# Side-chain requirements of a minibinder against a pyridoxamine 5'-phosphate oxidase family protein

The target was a pyridoxamine 5'-phosphate oxidase family protein from an unclassified Synechococcus, or possibly one domain of it.

Target sequence: MSAQEKLKALLEGQPVASLAVLDHGSPAVSLVPFVVQWDPLRFAIVISDLSSHTQALRADPRASLLIHEPPTPGDPRSNHALPRVMVSGKAQFLSRKEAQAQGFEALYRAKYEIAEMILGLADFHFCQITPTGGSFIQGFGQAFRLSGPNLDQLEHLGRS

Starting 73-residue minibinder: SDDDEKIDRGVERFMEYAYDAVDDARSHEAAIILAQRFKDRIKEQAGKNKEKRKMAKRIIRRLEELLERLKSQ

Here is the predicted structure of the unmutated complex.
């Protein structure tokens, strides 16, 4: 598999992202389910008005996502070399009509068993995150800066 | 059994999500409201399917326990 194919598999395959936001200027981190669209790459999360990260993103749309493979059970070395992607981006809240038109609602229902329950709650909103840049770390000294509309233009970092 | 094991996994996946959402609530009262909304939504969906009713009963019991802890704080 190419590095681009591994990046795509990671972004599509992982169940949660770590979301970093600015809460009154201070960094705050939470775990969120997410879905991905391509051409161009866009992320969507579904978050409640009752959550602090929702209020933070409405006040300051800057966000980062960390998406990584879990450690392999029974292999303590896996804690040190997890394939992972870090994405910087900007948040934009979508109406349900917009999220449906973009295909995010269908992707969320396909990916998460809980989707039917969550989407029936009026205080949960789709929030799109549009990437502005990122990095991909495969582990073992393989790291890339990401660019382009699908973050699939990889520039190898380190040793050169 | 396989059916009981699958139901237990589904309950645990939902409760993990619910705990994370409650922990991310912007206030103690918001946490209580959110947990109550999850409970009400689960009851609404459960009446449609026998397997879902069994899973829902377990989830509702877990959410009632969560609500009791939140309200006692």

The target site ran from the segment Ser48 to Gln55, across Pro33 and Phe124, to a largely hydrophobic helical stretch bearing Ile114, Met117 and Ile118. The binder covered it with its first two helices and their connecting loop. All structures and binding changes described here were computed, not observed in experiments.

Each mutant was compared with the working design, the best sequence up to that point. Mutated positions belong to the binder, and their contact partners to the target.

## 1. Ile33 to Val and Phe38 to Arg

In the second helix, Ile33 rested on Leu50, and Phe38 on Leu121 and Phe124. For binding, the pair of mutations was predicted to be detrimental. Val33 lost Leu50. Arg38 still touched Phe124, hydrogen-bonded to Ser48 and formed a salt bridge with Asp123, but the binder shifted, and its Phe14 left Met117. The new polar bonds apparently did not compensate for the lost packing.

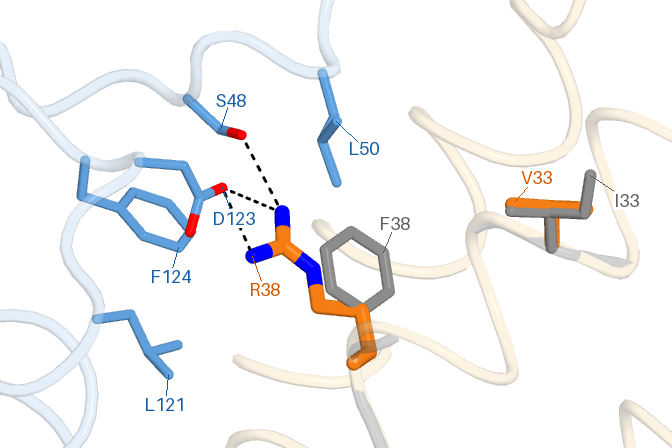
Phe38 to Arg and Ile33 to Val near Ser48, Leu50, Asp123 and Phe124, with old side chains gray, new ones orange and target residues blue. Dashes in these pictures mark polar contacts in a single prediction; the text counts only contacts that most of the models share.

## 2. Phe38 to Val

Phe38, the ring against Leu121 and Phe124, was next changed alone. The predicted outcome was a large loss of affinity. No reliable pose emerged. Valine is hydrophobic, but was probably too short to fill the ring's space.

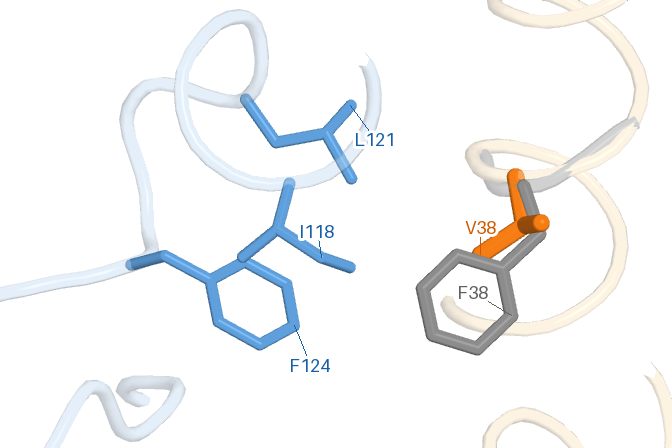
Phe38 to Val, with target Ile118, Leu121 and Phe124.

## 3. Phe14 to Ala, Asp24 to Tyr and Arg26 to Glu

In the first helix, Phe14 touched Met117, while Asp24 bonded through its backbone to Ser52 and lay against His53. Arg26, in the loop, hydrogen-bonded to the backbones of Asp49 and Leu50. Introducing these mutations was predicted to lower binding. The binder moved: Ala14 met Ile114, Tyr24 bonded to the Val29 backbone, and Glu26 had no lasting partner. Disruption around the loop was a plausible cause, though not an isolated one.

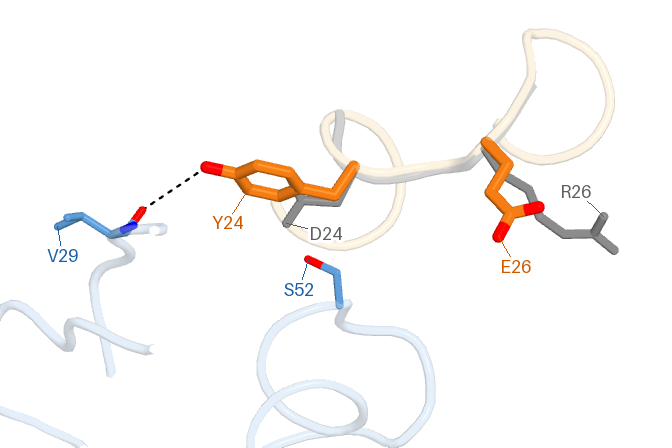
Asp24 to Tyr and Arg26 to Glu, with target Val29 and Ser52.

## 4. Ile33 to Lys

Ile33 lay against Leu50. Against the working design, the lysine mutant roughly tied on predicted affinity and was not retained. Lys33 still met Leu50, presumably through the hydrocarbon stem of its side chain.

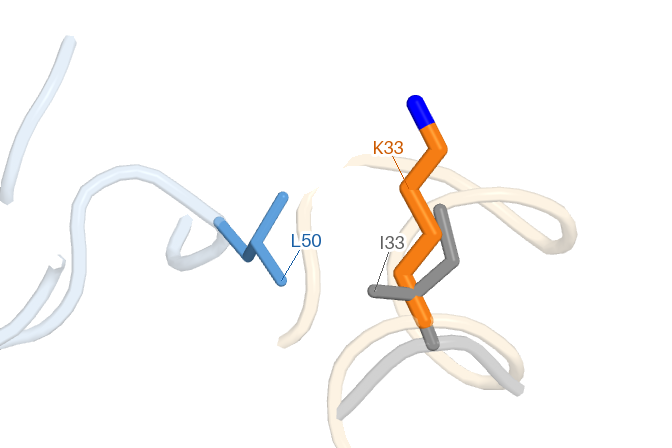
Ile33 to Lys, with target Leu50.

## 5. Ala30 to Ser, Phe38 to Tyr and Gln45 to Phe

Along the second helix, Ala30 touched Leu50, Phe38 met Leu121 and Phe124, and Gln45 grazed Glu116 and Met117. Together, the mutations were computed to be detrimental to binding. In a shifted pose, Ser30 lost contact, Tyr38 bonded to Ser48, and Phe45 lay on Glu116, Met117 and Gly120. That added packing seemingly failed to offset the first helix's lost contacts, including the backbone pairing with Ser52.

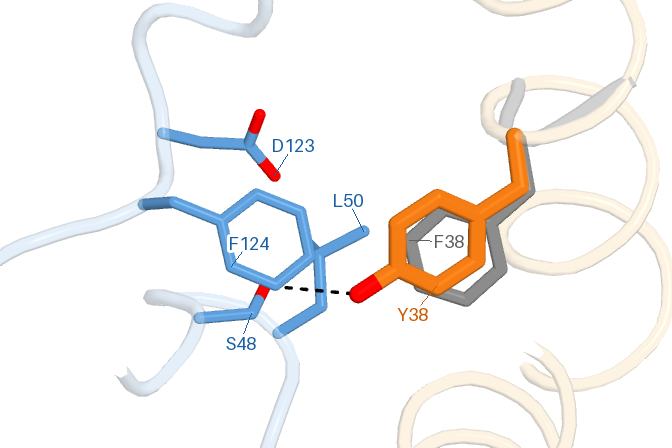
Phe38 to Tyr, with target Ser48, Leu50, Asp123 and Phe124.

## 6. Ala30 to Val

Ala30 sat against Leu50, near the start of the second helix. The predicted result of valine here was a severe loss of affinity. The binder could not be placed with confidence, suggesting little room for a branched side chain.

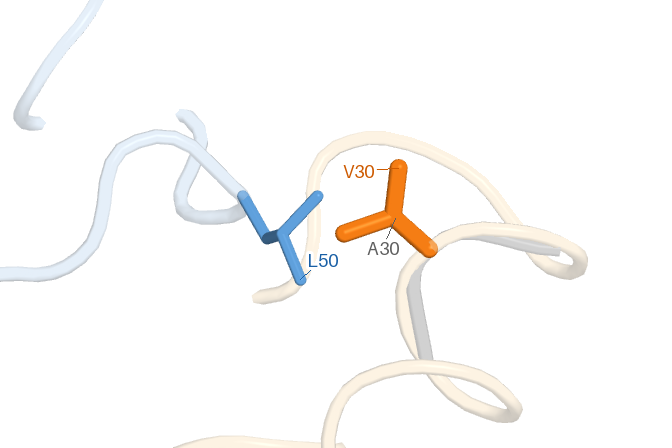
Ala30 to Val, with target Leu50.

## 7. Arg13 to Tyr, Arg37 to Ile and Arg41 to Met

Arg13 and Arg37 formed salt bridges with Glu113 and Asp123, respectively. Arg41 bonded to the backbones of Glu116 and Met117. Replacing these arginines was expected to weaken binding. The binder adopted a different pose, with Tyr13 among Pro33, Tyr108, Tyr112, Ile114 and Ile118, Ile37 disengaged and Met41 on Leu121. The charged contacts may have helped set the original orientation.

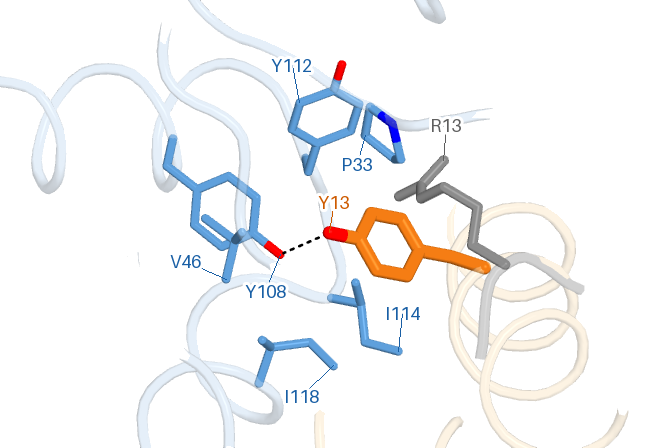
Arg13 to Tyr, with target Pro33, Tyr108, Tyr112, Ile114 and Ile118.

## 8. Phe14 to Met, Ala21 to Leu and Arg26 to Asp

Phe14 rested on Met117, Ala21 brushed Ser51, and Arg26 held the backbones of Asp49 and Leu50. This mutant lost to the working design on predicted affinity. Met14 spread over Ile114, Met117 and Ile118, and Leu21 reached Leu50 and Ser51. However, Asp26 disengaged, and the shifted binder lost its bonds to Ser52. As in mutant 3, an acid at position 26 may have been unwelcome near Asp49.

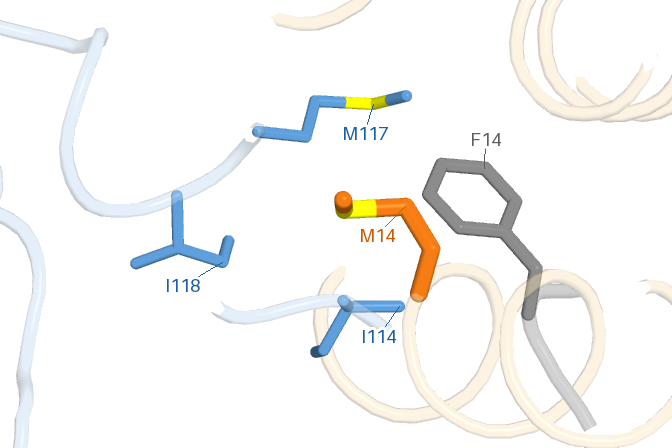
Phe14 to Met, with target Ile114, Met117 and Ile118.

## 9. Phe14 to Arg, Ile33 to Leu and Phe38 to Lys

The original residues covered Met117 (Phe14), Leu50 (Ile33), and Leu121 and Phe124 (Phe38). For binding, the combination was modelled as highly detrimental. No credible complex was obtained. Placing charges against hydrophobic surface was the likely cost, although the individual effects were not separated.

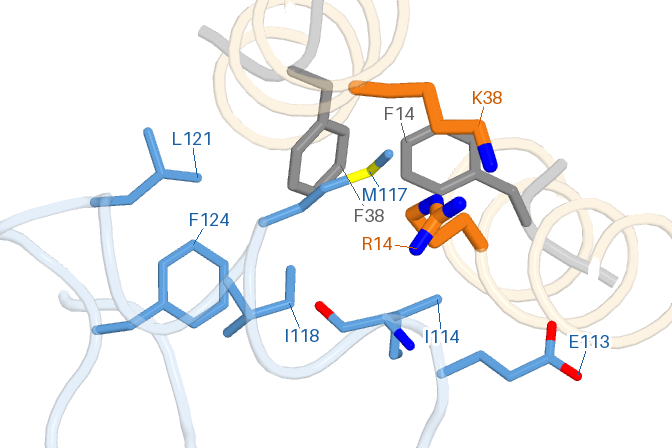
Phe38 to Lys and Phe14 to Arg, with target Ile114, Met117, Ile118, Leu121 and Phe124.

## 10. Phe38 to Tyr

This mutation added only a hydroxyl to the ring contacting Leu121 and Phe124. The computed outcome was a loss of affinity. Tyr38 kept Phe124 but exchanged Leu121 for Leu50 and a hydrogen bond to Ser48, while the first helix lost packing on Ile114 and Met117. Accommodating the hydroxyl apparently displaced the binder, which could also account for mutant 5.

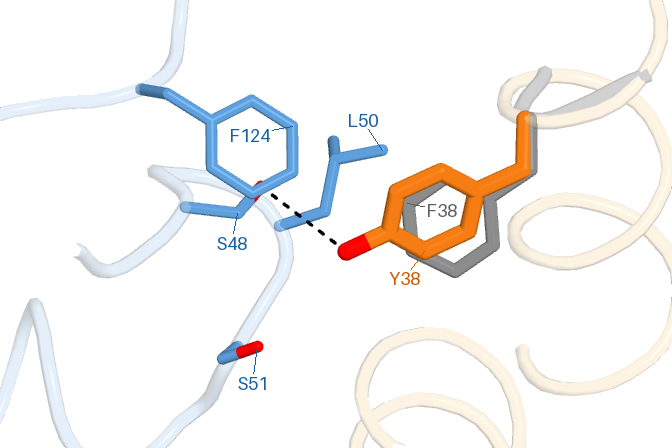
Phe38 to Tyr, with target Ser48, Leu50, Ser51 and Phe124.

## 11. Ala25 to Met

Ala25, in the loop, made only glancing contact with Leu50, Ser51 and Ser52. Introducing methionine was predicted to lower binding sharply. The model found no dependable pose. The longer side chain may have crowded the neighbouring backbone hydrogen bonds.

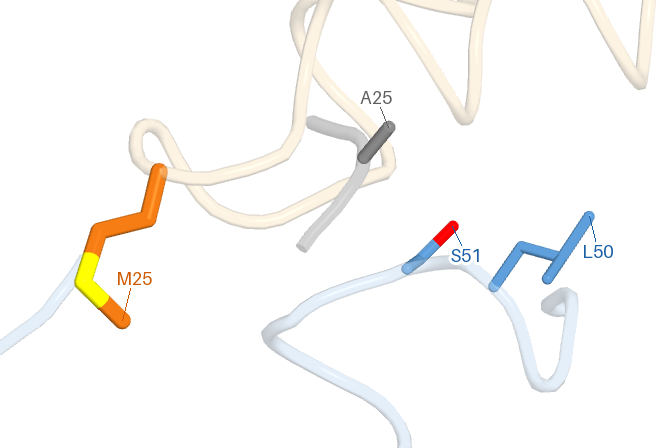
Ala25 to Met, with target Leu50 and Ser51.

## 12. Phe38 to Asp

An acid replaced the ring lying on Leu121 and Phe124. Against the working design, this mutant lost heavily on predicted affinity. Its placement was unresolved. Aspartate probably both left a cavity and brought a negative charge to a hydrophobic patch beside Asp123.

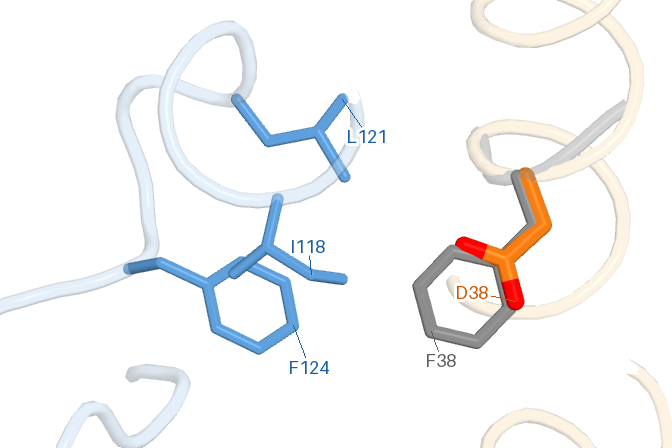
Phe38 to Asp, with target Ile118, Leu121 and Phe124.

## 13. Tyr17 to Phe and Asp24 to Asn

In the first helix, Tyr17 lay on Pro33, Ile114 and Ile118, and Asp24 engaged Ser52 and His53. For binding, the mutations were predicted to be beneficial, and this mutant became the working design. Phe17 kept the tyrosine's partners and added Phe124. Asn24 preserved the backbone pairing with Ser52 and the His53 contact. Removing a hydroxyl from hydrophobic surroundings plausibly helped, but losing the charge could also have contributed.

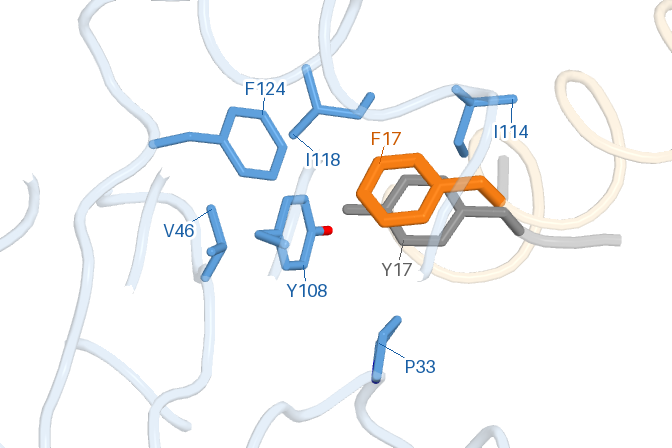
Tyr17 to Phe, with target Pro33, Ile114, Ile118 and Phe124.

## 14. Ala30 to Ile

Ala30 still touched Leu50 in the new working design. The predicted outcome for isoleucine was reduced affinity. Ile30 made no stable contact, and the binder slid, losing packing on Ile114 and Met117. As with valine, a bulkier residue seemed not to fit.

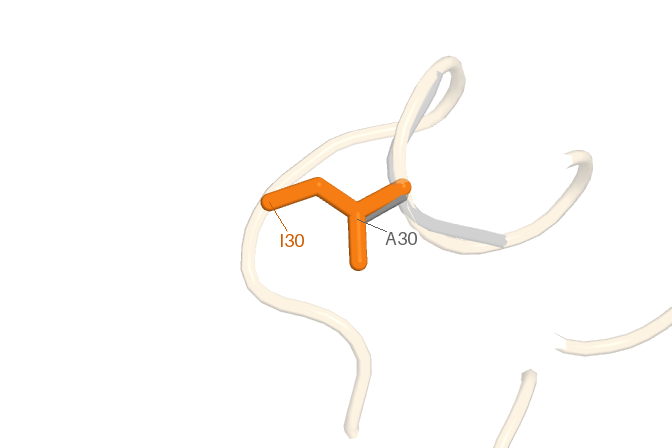
Close-up of Ala30 to Ile in the binder.

## 15. Phe14 to Leu

Phe14 now contacted both Ile114 and Met117. Introducing leucine was predicted to raise binding, and the mutation was carried forward. Leu14 kept the same partners, while binder residues Phe17 and Phe38 both gained contact with Met117. The smaller hydrophobic residue may have let the rings settle closer.

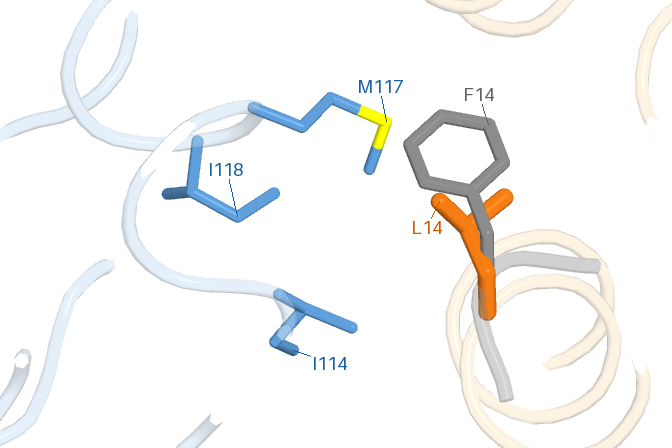
Phe14 to Leu, with target Ile114, Met117 and Ile118.

## 16. Asp20 to Asn, Ala21 to Glu and Arg37 to Lys

Asp20 and Ala21, in the first helix, had no persistent partners, while Arg37 paired with Asp123. Against the working design, this mutant won on predicted affinity and replaced it. Asn20 hydrogen-bonded to the Leu31 backbone, Glu21 lay against Phe124, and Lys37 kept the salt bridge while also touching Leu50. The gain probably came from extending the interface, though no single mutation could be credited.

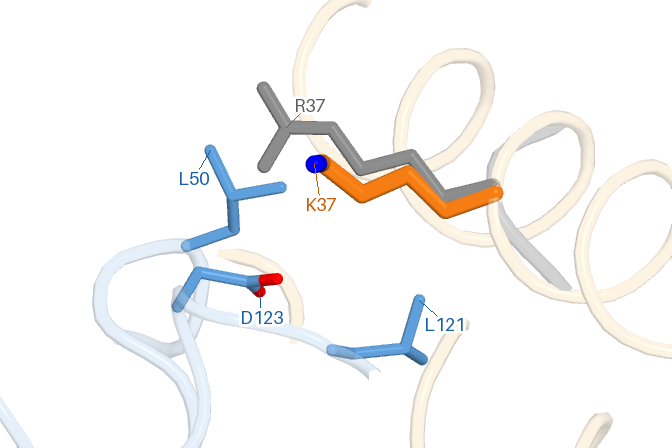
Arg37 to Lys, with target Leu50, Leu121 and Asp123.

## 17. Ile33 to Lys, Arg41 to Ala and Gln45 to Leu

Ile33 touched Leu50. Arg41 bonded to the Glu116 and Met117 backbones and covered Gly120 and Leu121, while Gln45 now bonded to the Glu116 backbone. For binding, the mutations were predicted to be about neutral, and they were not adopted. Lys33 kept Leu50, Ala41 made only marginal contact, and Leu45 lay on Glu116 and Met117. Binder Glu21 left Phe124. The contacts did not explain why these losses cost so little.

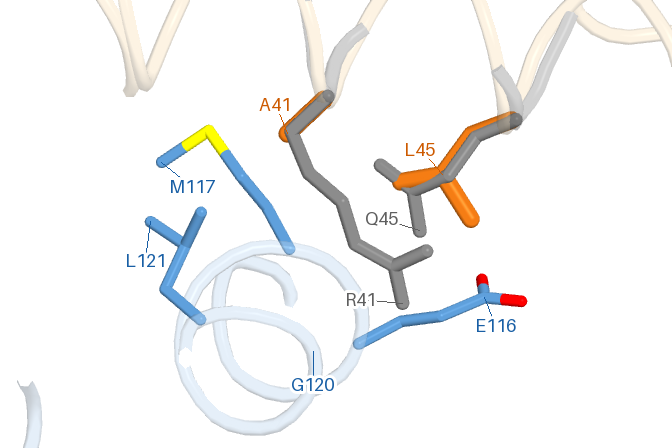
Arg41 to Ala and Gln45 to Leu, with target Glu116, Met117, Gly120 and Leu121.

## The final design and the preferences of the site

Mutant 16 was the best overall, with a confidently modelled interface and far better predicted binding than the start. It carried Phe14 to Leu, Tyr17 to Phe, Asp20 to Asn, Ala21 to Glu, Asp24 to Asn and Arg37 to Lys.

Final sequence: SDDDEKIDRGVERLMEFAYNEVDNARSHEAAIILAQKFKDRIKEQAGKNKEKRKMAKRIIRRLEELLERLKSQ

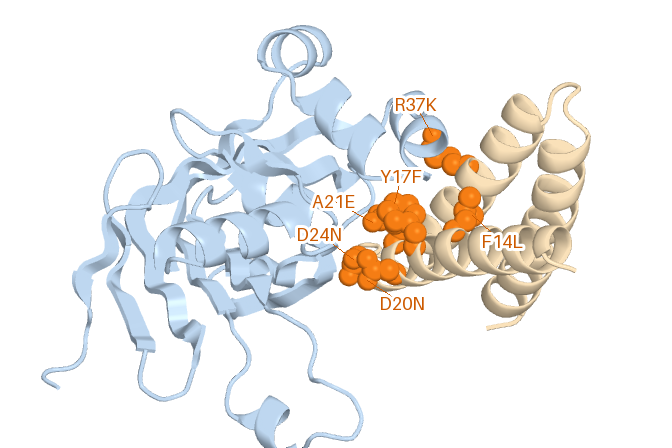
The final complex, with the target pale blue, the binder pale orange and the mutated side chains as orange spheres.

The predictions favored a closely fitted hydrophobic centre, with binder Leu14, Phe17 and Phe38 covering target Ile114, Met117, Ile118, Leu121 and Phe124, supported by binder Leu34 and Ile42. Position 38 was especially demanding: every mutant replacing its phenylalanine fared worse, even with tyrosine alone.

Beside target Leu50 and Ser52, the predictions favored alanines at binder positions 25 and 30, with Asn24 and Arg26 hydrogen-bonding to the target backbone. At the rim, the favored design paired binder Arg13 and Lys37 with target Glu113 and Asp123, and bonded Asn20 to the Leu31 backbone. Position 33 accepted lysine, and positions 41 and 45 tolerated joint replacement.

The predictions argued against bulk at positions 25 and 30, against small or polar residues at 38 and, less conclusively, against acids at 26. New contacts were favored when they left the existing pose intact, since every mutant that displaced the binder was predicted to bind less well.